Designing a minibinder against a Bacillales group-specific protein

The target is a group-specific protein from Bacillales: MEEFYGTEEYFEQKVSNCLSKDADEKKLSKIAAQLEYEIRHEFICHERIRKECLENLFEVCDRAISDKKNK

The starting minibinder is: SIEDIFRFWLNKIESPDLREVFEVFYEAYLEVAKERGISPEKAEIYFAKVVKQFVALSPVTYQPMKKEGMNPEEQREILREYANEYLDALQ

The two are predicted to dock like this:
Amino acid sequence: MEEFYGTEEYFEQKVSNCLSKDADEKKLSKIAAQLEYEIRHEFICHERIRKECLENLFEVCDRAISDKKNK
Amino acid sequence: SIEDIFRFWLNKIESPDLREVFEVFYEAYLEVAKERGISPEKAEIYFAKVVKQFVALSPVTYQPMKKEGMNPEEQREILREYANEYLDALQ
Repeated sequence: MEEFYGTEEYFEQKVSNCLSKDADEKKLSKIAAQLEYEIRHEFICHERIRKECLENLFEVCDRAISDKKNK
Repeated sequence: SIEDIFRFWLNKIESPDLREVFEVFYEAYLEVAKERGISPEKAEIYFAKVVKQFVALSPVTYQPMKKEGMNPEEQREILREYANEYLDALQ
């Protein structure tokens, strides 16, 4: 199977692949904006699915920021 | 054919639950396309354009259905709505 999209696992992988061992909030913000644009403008899906994908992305980003602050 | 496209993508799905969701979506899509008077040739073209993304997003589609314990008839009602949205986006 091709990779699934839109899940928390999908976004966690995207964020992890783009962040080095040294997390960078500027890189995180840029990646998040790119993924949000893709969800809003490139996904062909029902609006409920689009909303779920955005919520999953925001959850992952919030965790990444939270993890950095707690370290 | 549209059936060949369907079988090709169905065979890529290993999860029985996600396979069932895709099967229900396929039946719902055929019903909606017929109700709209879309020719078999156009129905195939439109299906080919959306099927990859539907399969890729199927876990996001299935998760709330599982949480609510939807039976196939309830899933079909939702997936008919999704088929309508896909076709609206392609017009």

All structures and outcomes here are computed predictions rather than measurements, so real binding may differ.

1. The first candidate makes the mutation E85D in binder helix 4. The starting design, our incumbent, has no reliable placement on the target, so the partners of Glu85 are unknown. When E85D is introduced, predicted binding holds steady. The shorter acid leaves the placement just as uncertain and is not kept.

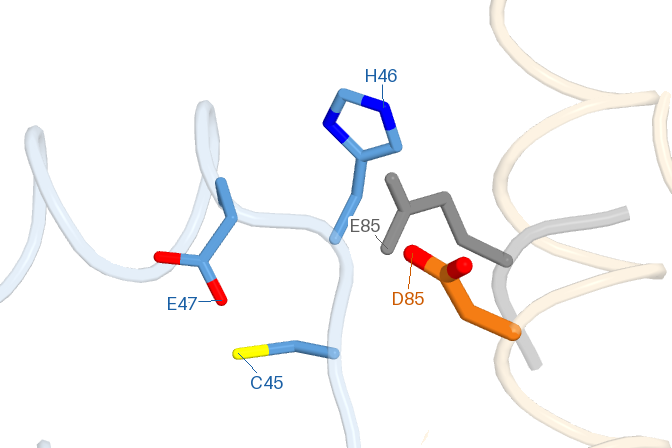
E85D near target Cys45, His46 and Glu47, with the old side chain gray, the new one orange and target residues blue. These views use one predicted model apiece and draw its polar contacts as dashes; the discussion ignores those that don't recur across predictions.

2. S58D puts a negative charge on helix 3, where Ser58 has no contacts that can be trusted. Carrying S58D, the binder is expected to bind worse than the incumbent. This complex is also unresolved, so contacts cannot explain the decline.

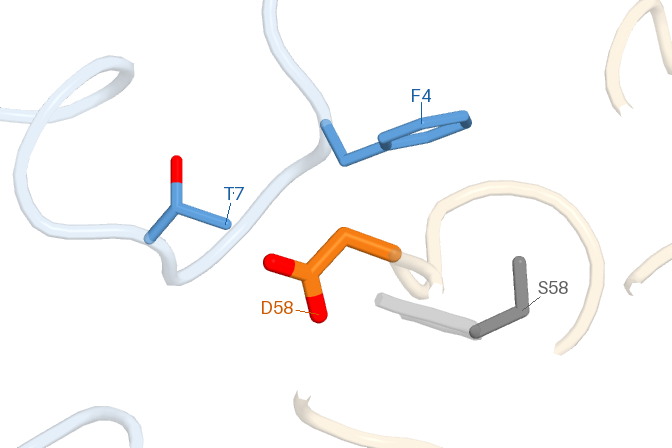
S58D beside target Phe4 and Thr7.

3. V60N trades Val60 in helix 3, whose partners are likewise uncertain, for a polar amide of similar size. Predicted affinity for this candidate is compromised. Losing a hydrophobic side chain may matter, but with no dependable pose that is only a guess.

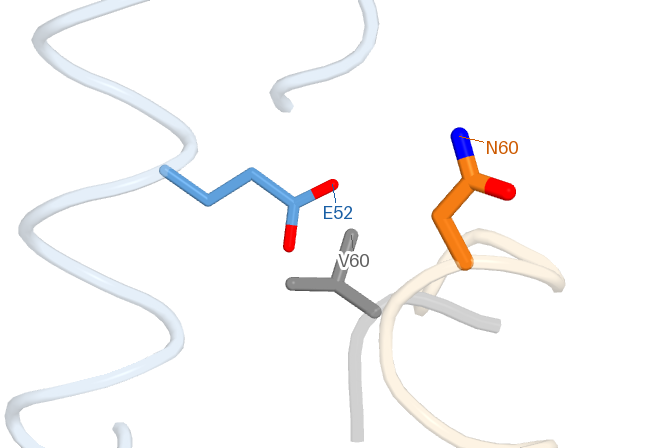
V60N near target Glu52, with the old binder laid onto the new pose.

4. A56M replaces Ala56, a small helix 3 residue with no established contacts, with a long, flexible side chain. With this mutation in the incumbent, modelled binding improves. The binder now takes a credible pose, in which Met56 lies against target Glu2 and Tyr5 and forms a backbone-to-backbone hydrogen bond with Tyr5. The added nonpolar surface probably helps hold the two main chains together. A56M is carried forward.

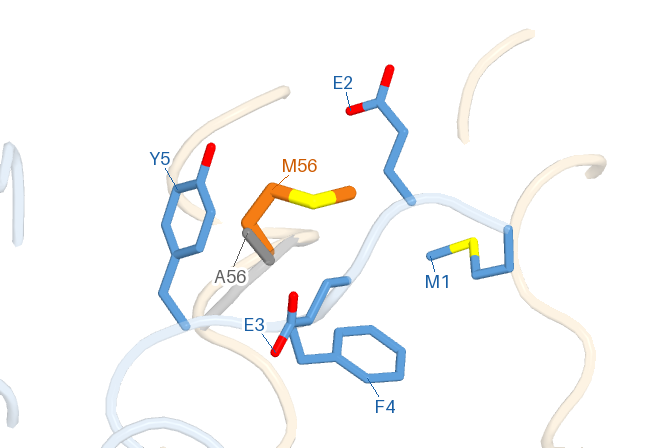
A56M with target Met1, Glu2, Glu3, Phe4 and Tyr5.

5. I78F places an aromatic ring on helix 4, where Ile78 only grazes target Arg48. With I78F, the binder is predicted to bind better than the incumbent. Phe78 rests against target His46, Arg48 and Ile49, apparently filling space that isoleucine cannot reach. Elsewhere, binder Gln53 meets target Phe43, binder Lys67 pairs with target Glu52, and the salt bridge to target Arg48 passes from binder Glu81 to Glu68. I78F joins the incumbent.

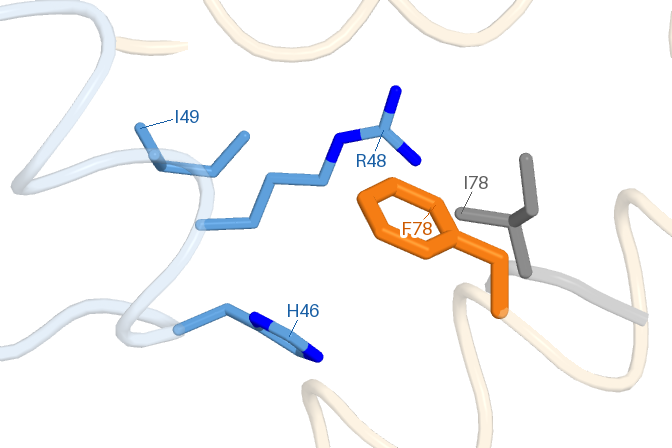
I78F with target His46, Arg48 and Ile49.

6. Y86F removes the hydroxyl from Tyr86, a helix 4 residue that leans on target Ile44. Computed affinity is essentially unaltered. Phe86 keeps that contact, suggesting that the ring does the work here. Binder Leu57 gains a contact with target Cys45, while binder Lys67 loses its salt bridge to target Glu52. The incumbent stays.

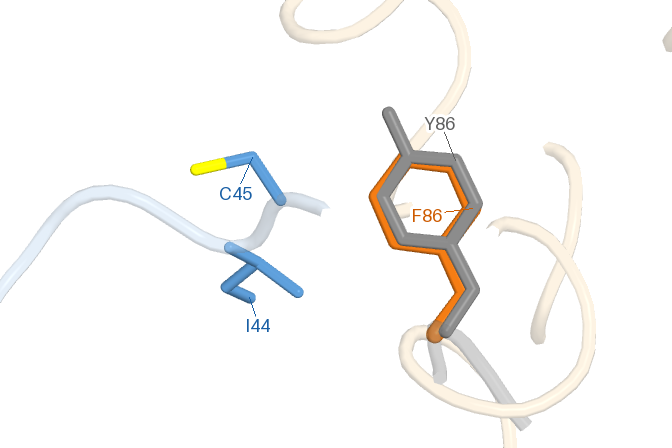
Y86F beside target Ile44 and Cys45.

7. Y82I puts a smaller, branched side chain in place of Tyr82, which reaches from helix 4 across target Cys45, His46 and Ile49. Once it is introduced, predicted binding declines. Ile82 retains only His46, and binder Gln53 and Glu85 lose contacts too, although binder Gln63 gains a hydrogen bond to target Glu52. The broad ring seems necessary to cover this patch, and Tyr82 remains.

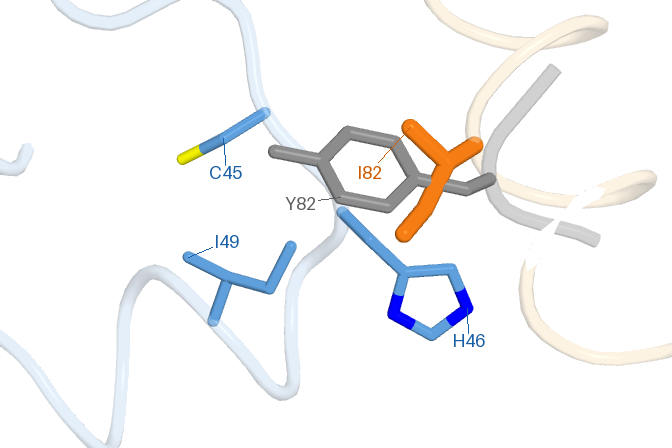
Y82I with target Cys45, His46 and Ile49.

8. V60K brings a long, positively charged side chain to helix 3, where Val60 now nestles among target Gly6, Thr7, Ile49, Glu52 and Cys53. Carrying V60K, the binder is expected to bind far worse than the incumbent. It can no longer be placed reliably. Despite the nearby glutamate, the site is probably too tight and sheltered for lysine. Together with V60N, this suggests a preference for a compact nonpolar residue.

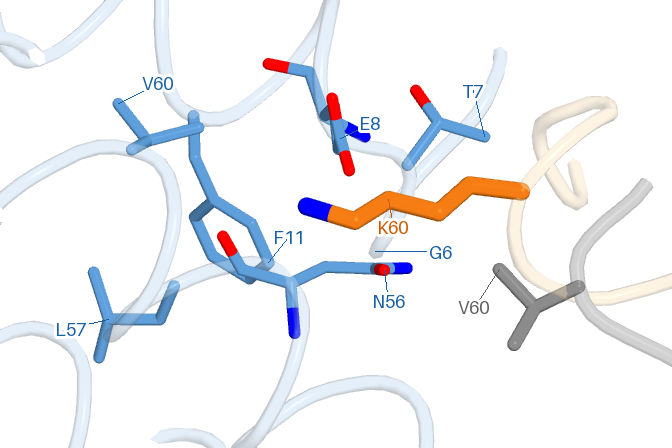
V60K laid onto the earlier design's pose, with target Gly6, Thr7, Glu8, Phe11, Asn56, Leu57 and Val60.

9. E85D returns, this time in an incumbent with a defined pose. Binder Glu85 touches target His46 and hydrogen bonds to the backbone of target Glu47, close to that residue's own negative charge. Predicted affinity is about the same. Asp85 only brushes target Cys45, His46 and Glu47. Either the lost contacts are worth little or relief from charge repulsion offsets them. The mutation is not adopted.

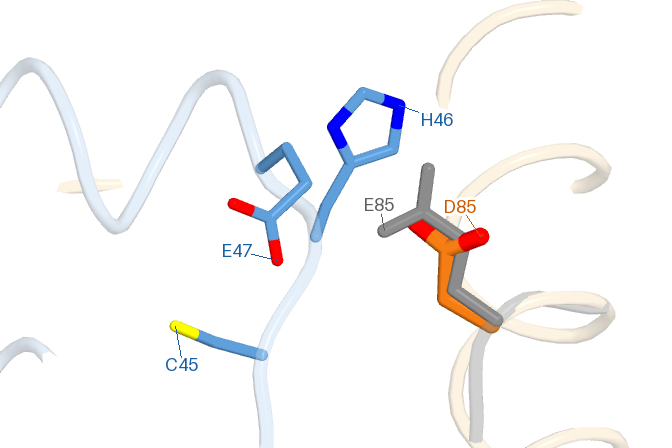
E85D alongside target Cys45, His46 and Glu47.

10. E85R reverses the charge of the same glutamate, next to target His46 and Glu47. When arginine goes in, modelled binding holds steady. Arg85 forms a salt bridge with target Glu47 but also approaches the positive target Arg50, plausibly exchanging one repulsion for another. Binder Ala89 picks up target Ile44, and binder Gln53 slips off target Phe43. The incumbent keeps Glu85.

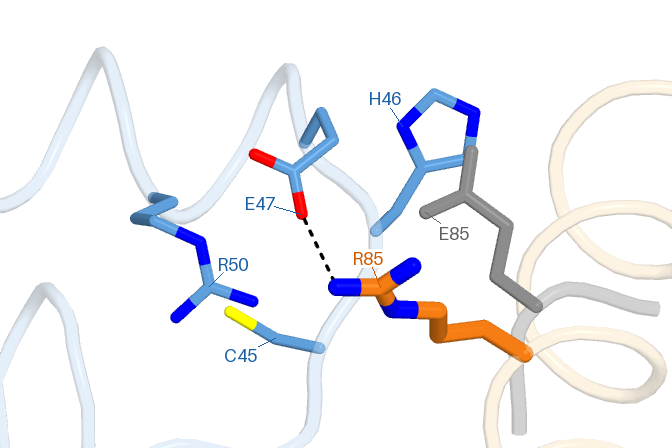
E85R with target Cys45, His46, Glu47 and Arg50.

11. L57R substitutes arginine for Leu57, which sits on helix 3 against the rings of target Tyr5 and Phe43. This binder is predicted to bind far worse than the incumbent. No trustworthy pose remains. Leucine suits an aromatic, water-excluding surface, and burying a larger, charged group there is likely too costly.

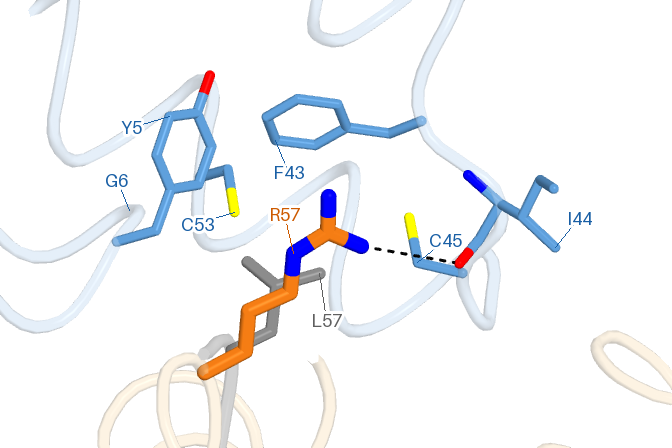
L57R with target Tyr5, Gly6, Phe43, Ile44, Cys45 and Cys53.

12. P64Y exchanges Pro64, a helix 3 residue touching target Arg48, for tyrosine. Computed affinity is greatly improved. Tyr64 hydrogen bonds to target Arg48 and lies along Arg48, Ile49 and Glu52. Binder Gln53 gains a hydrogen bond to the backbone of target Glu42, and binder Met56 and Leu57 reach target Phe43 and Cys45, respectively. Some contacts go, including the salt bridge from binder Glu68 to target Arg48. A ring with a polar tip probably suits this partly charged, partly nonpolar surface, and removing proline may also relax the helix. P64Y is carried forward.

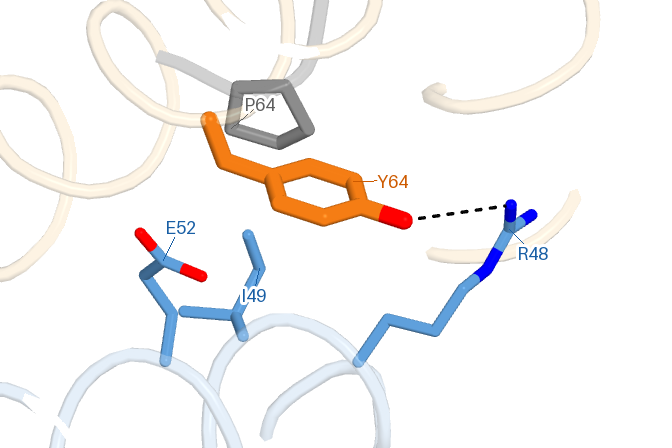
P64Y with target Arg48, Ile49 and Glu52.

13. E81W installs a bulky aromatic on helix 4, where Glu81 currently hydrogen bonds to target His46 and forms a salt bridge with target Arg48. With E81W in the incumbent, predicted binding declines. Trp81 presses against both residues without those polar bonds. Binder Val60 regains target Ile49, but binder Gln53 loses its hold on target Glu42 and Phe43, and binder Ala89 leaves target Ile44. The large ring may be nudging the neighboring interface out of place, and it is not kept.

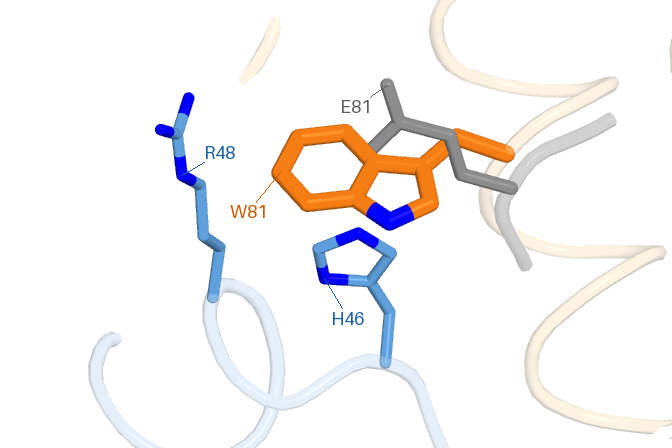
E81W beside target His46 and Arg48.

14. V55F enlarges Val55, a helix 3 residue in only glancing contact with target Phe4. Carrying V55F, the binder is expected to bind much like the incumbent. Phe55 settles against target Phe4, but binder Leu18 loses its contact with that ring. One hydrophobic partner seems simply to replace another, and Val55 stays.

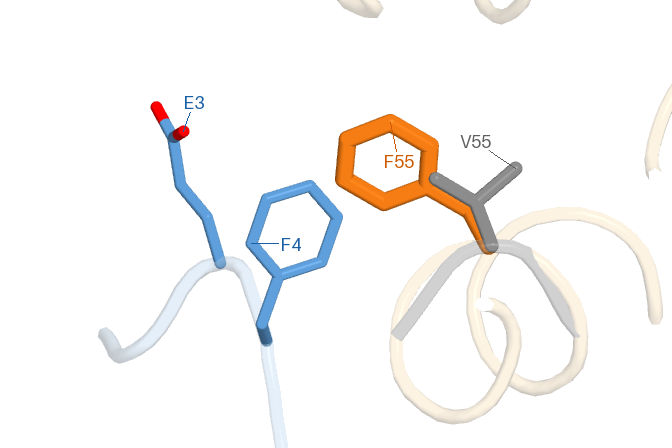
V55F near target Glu3 and Phe4.

15. P59V replaces Pro59, which also sits on helix 3 and rests against target Phe4. Modelled affinity is effectively unaltered. Val59 keeps Phe4 and adds target Thr7, while binder Trp9 reaches target Glu2. The contacts do not explain why these additions bring no benefit, but replacing a helical proline is evidently no guarantee of a gain. The incumbent is unchanged.

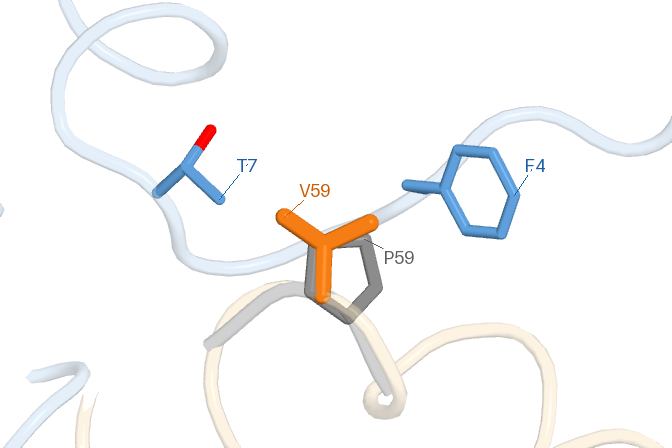
P59V with target Phe4 and Thr7.

16. E81D shortens binder Glu81, the partner of target His46 and Arg48, while preserving its charge. When it is introduced, predicted binding holds steady. Asp81 only skims His46 and loses the salt bridge. As with E81W, binder Val60 regains target Ile49 and binder Gln53 loses its hydrogen bond to target Glu42. These polar bonds therefore look dispensable, which points to bulk as the likelier problem with tryptophan. Glu81 is retained.

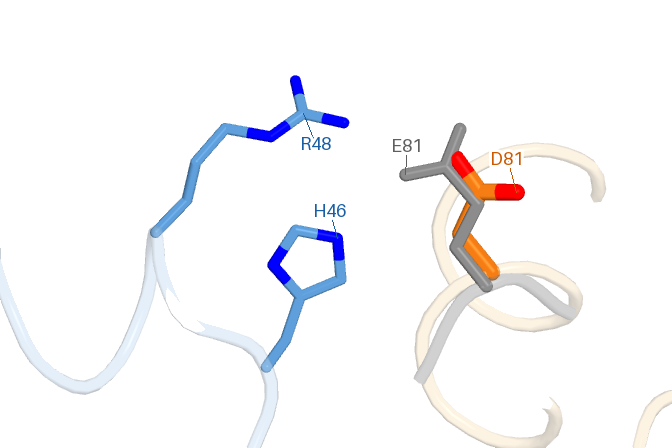
E81D beside target His46 and Arg48.

17. Q53L makes a helix 3 position nonpolar. Binder Gln53 hydrogen bonds to the backbone of target Glu42 and Ile44 and lies against Phe43. With Q53L, the binder is predicted to bind far worse than the incumbent. Leu53 touches target Phe43 and Ile44, but its side chain cannot hydrogen bond, and binder Met56 loses target Phe43. Since E81D gives up the Glu42 bond at little cost, the damage probably comes from also losing the Ile44 bond and covering polar backbone with a greasy group.

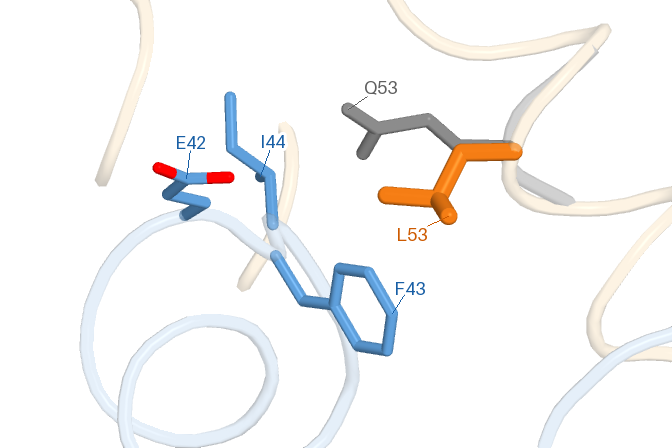
Q53L with target Glu42, Phe43 and Ile44.

The best design overall combines A56M, I78F and P64Y. It has a confidently modelled interface and is predicted to bind far better than the start.

Its sequence is: SIEDIFRFWLNKIESPDLREVFEVFYEAYLEVAKERGISPEKAEIYFAKVVKQFVMLSPVTYQYMKKEGMNPEEQREFLREYANEYLDALQ

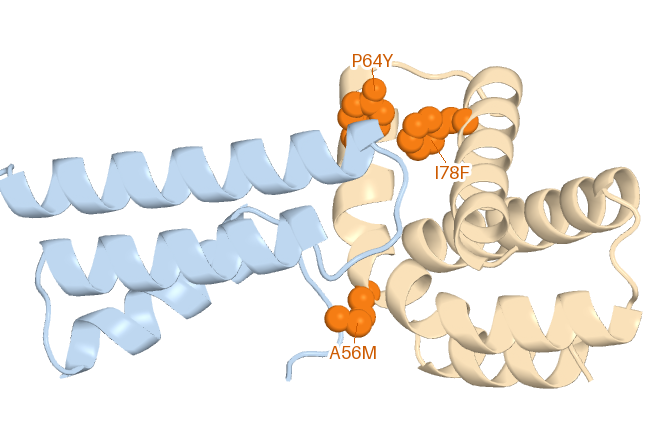
The whole final complex, with the target pale blue, the binder pale orange and the side chains changed by A56M, P64Y and I78F as orange spheres.

The predictions favor a binder that meets this target mainly through helices 3 and 4. On helix 3, they favor methionine at 56 and leucine at 57 against target Tyr5 and Phe43, a compact nonpolar residue at 60, and glutamine at 53 to hydrogen bond with the target's loop backbone. Aromatic rings at binder positions 64, 78 and 82 suit the target surface formed by His46, Arg48 and Ile49.

Other binder positions look more forgiving: 55 accepts phenylalanine, 59 valine, 81 a shorter acid, 85 either charge and 86 the loss of its hydroxyl, all without a predicted gain. The changes to avoid most are arginine at 57, lysine at 60 and leucine at 53. The predictions also disfavor aspartate at 58, asparagine at 60, a bulky ring at 81 and trading the ring at 82 for a smaller, branched side chain.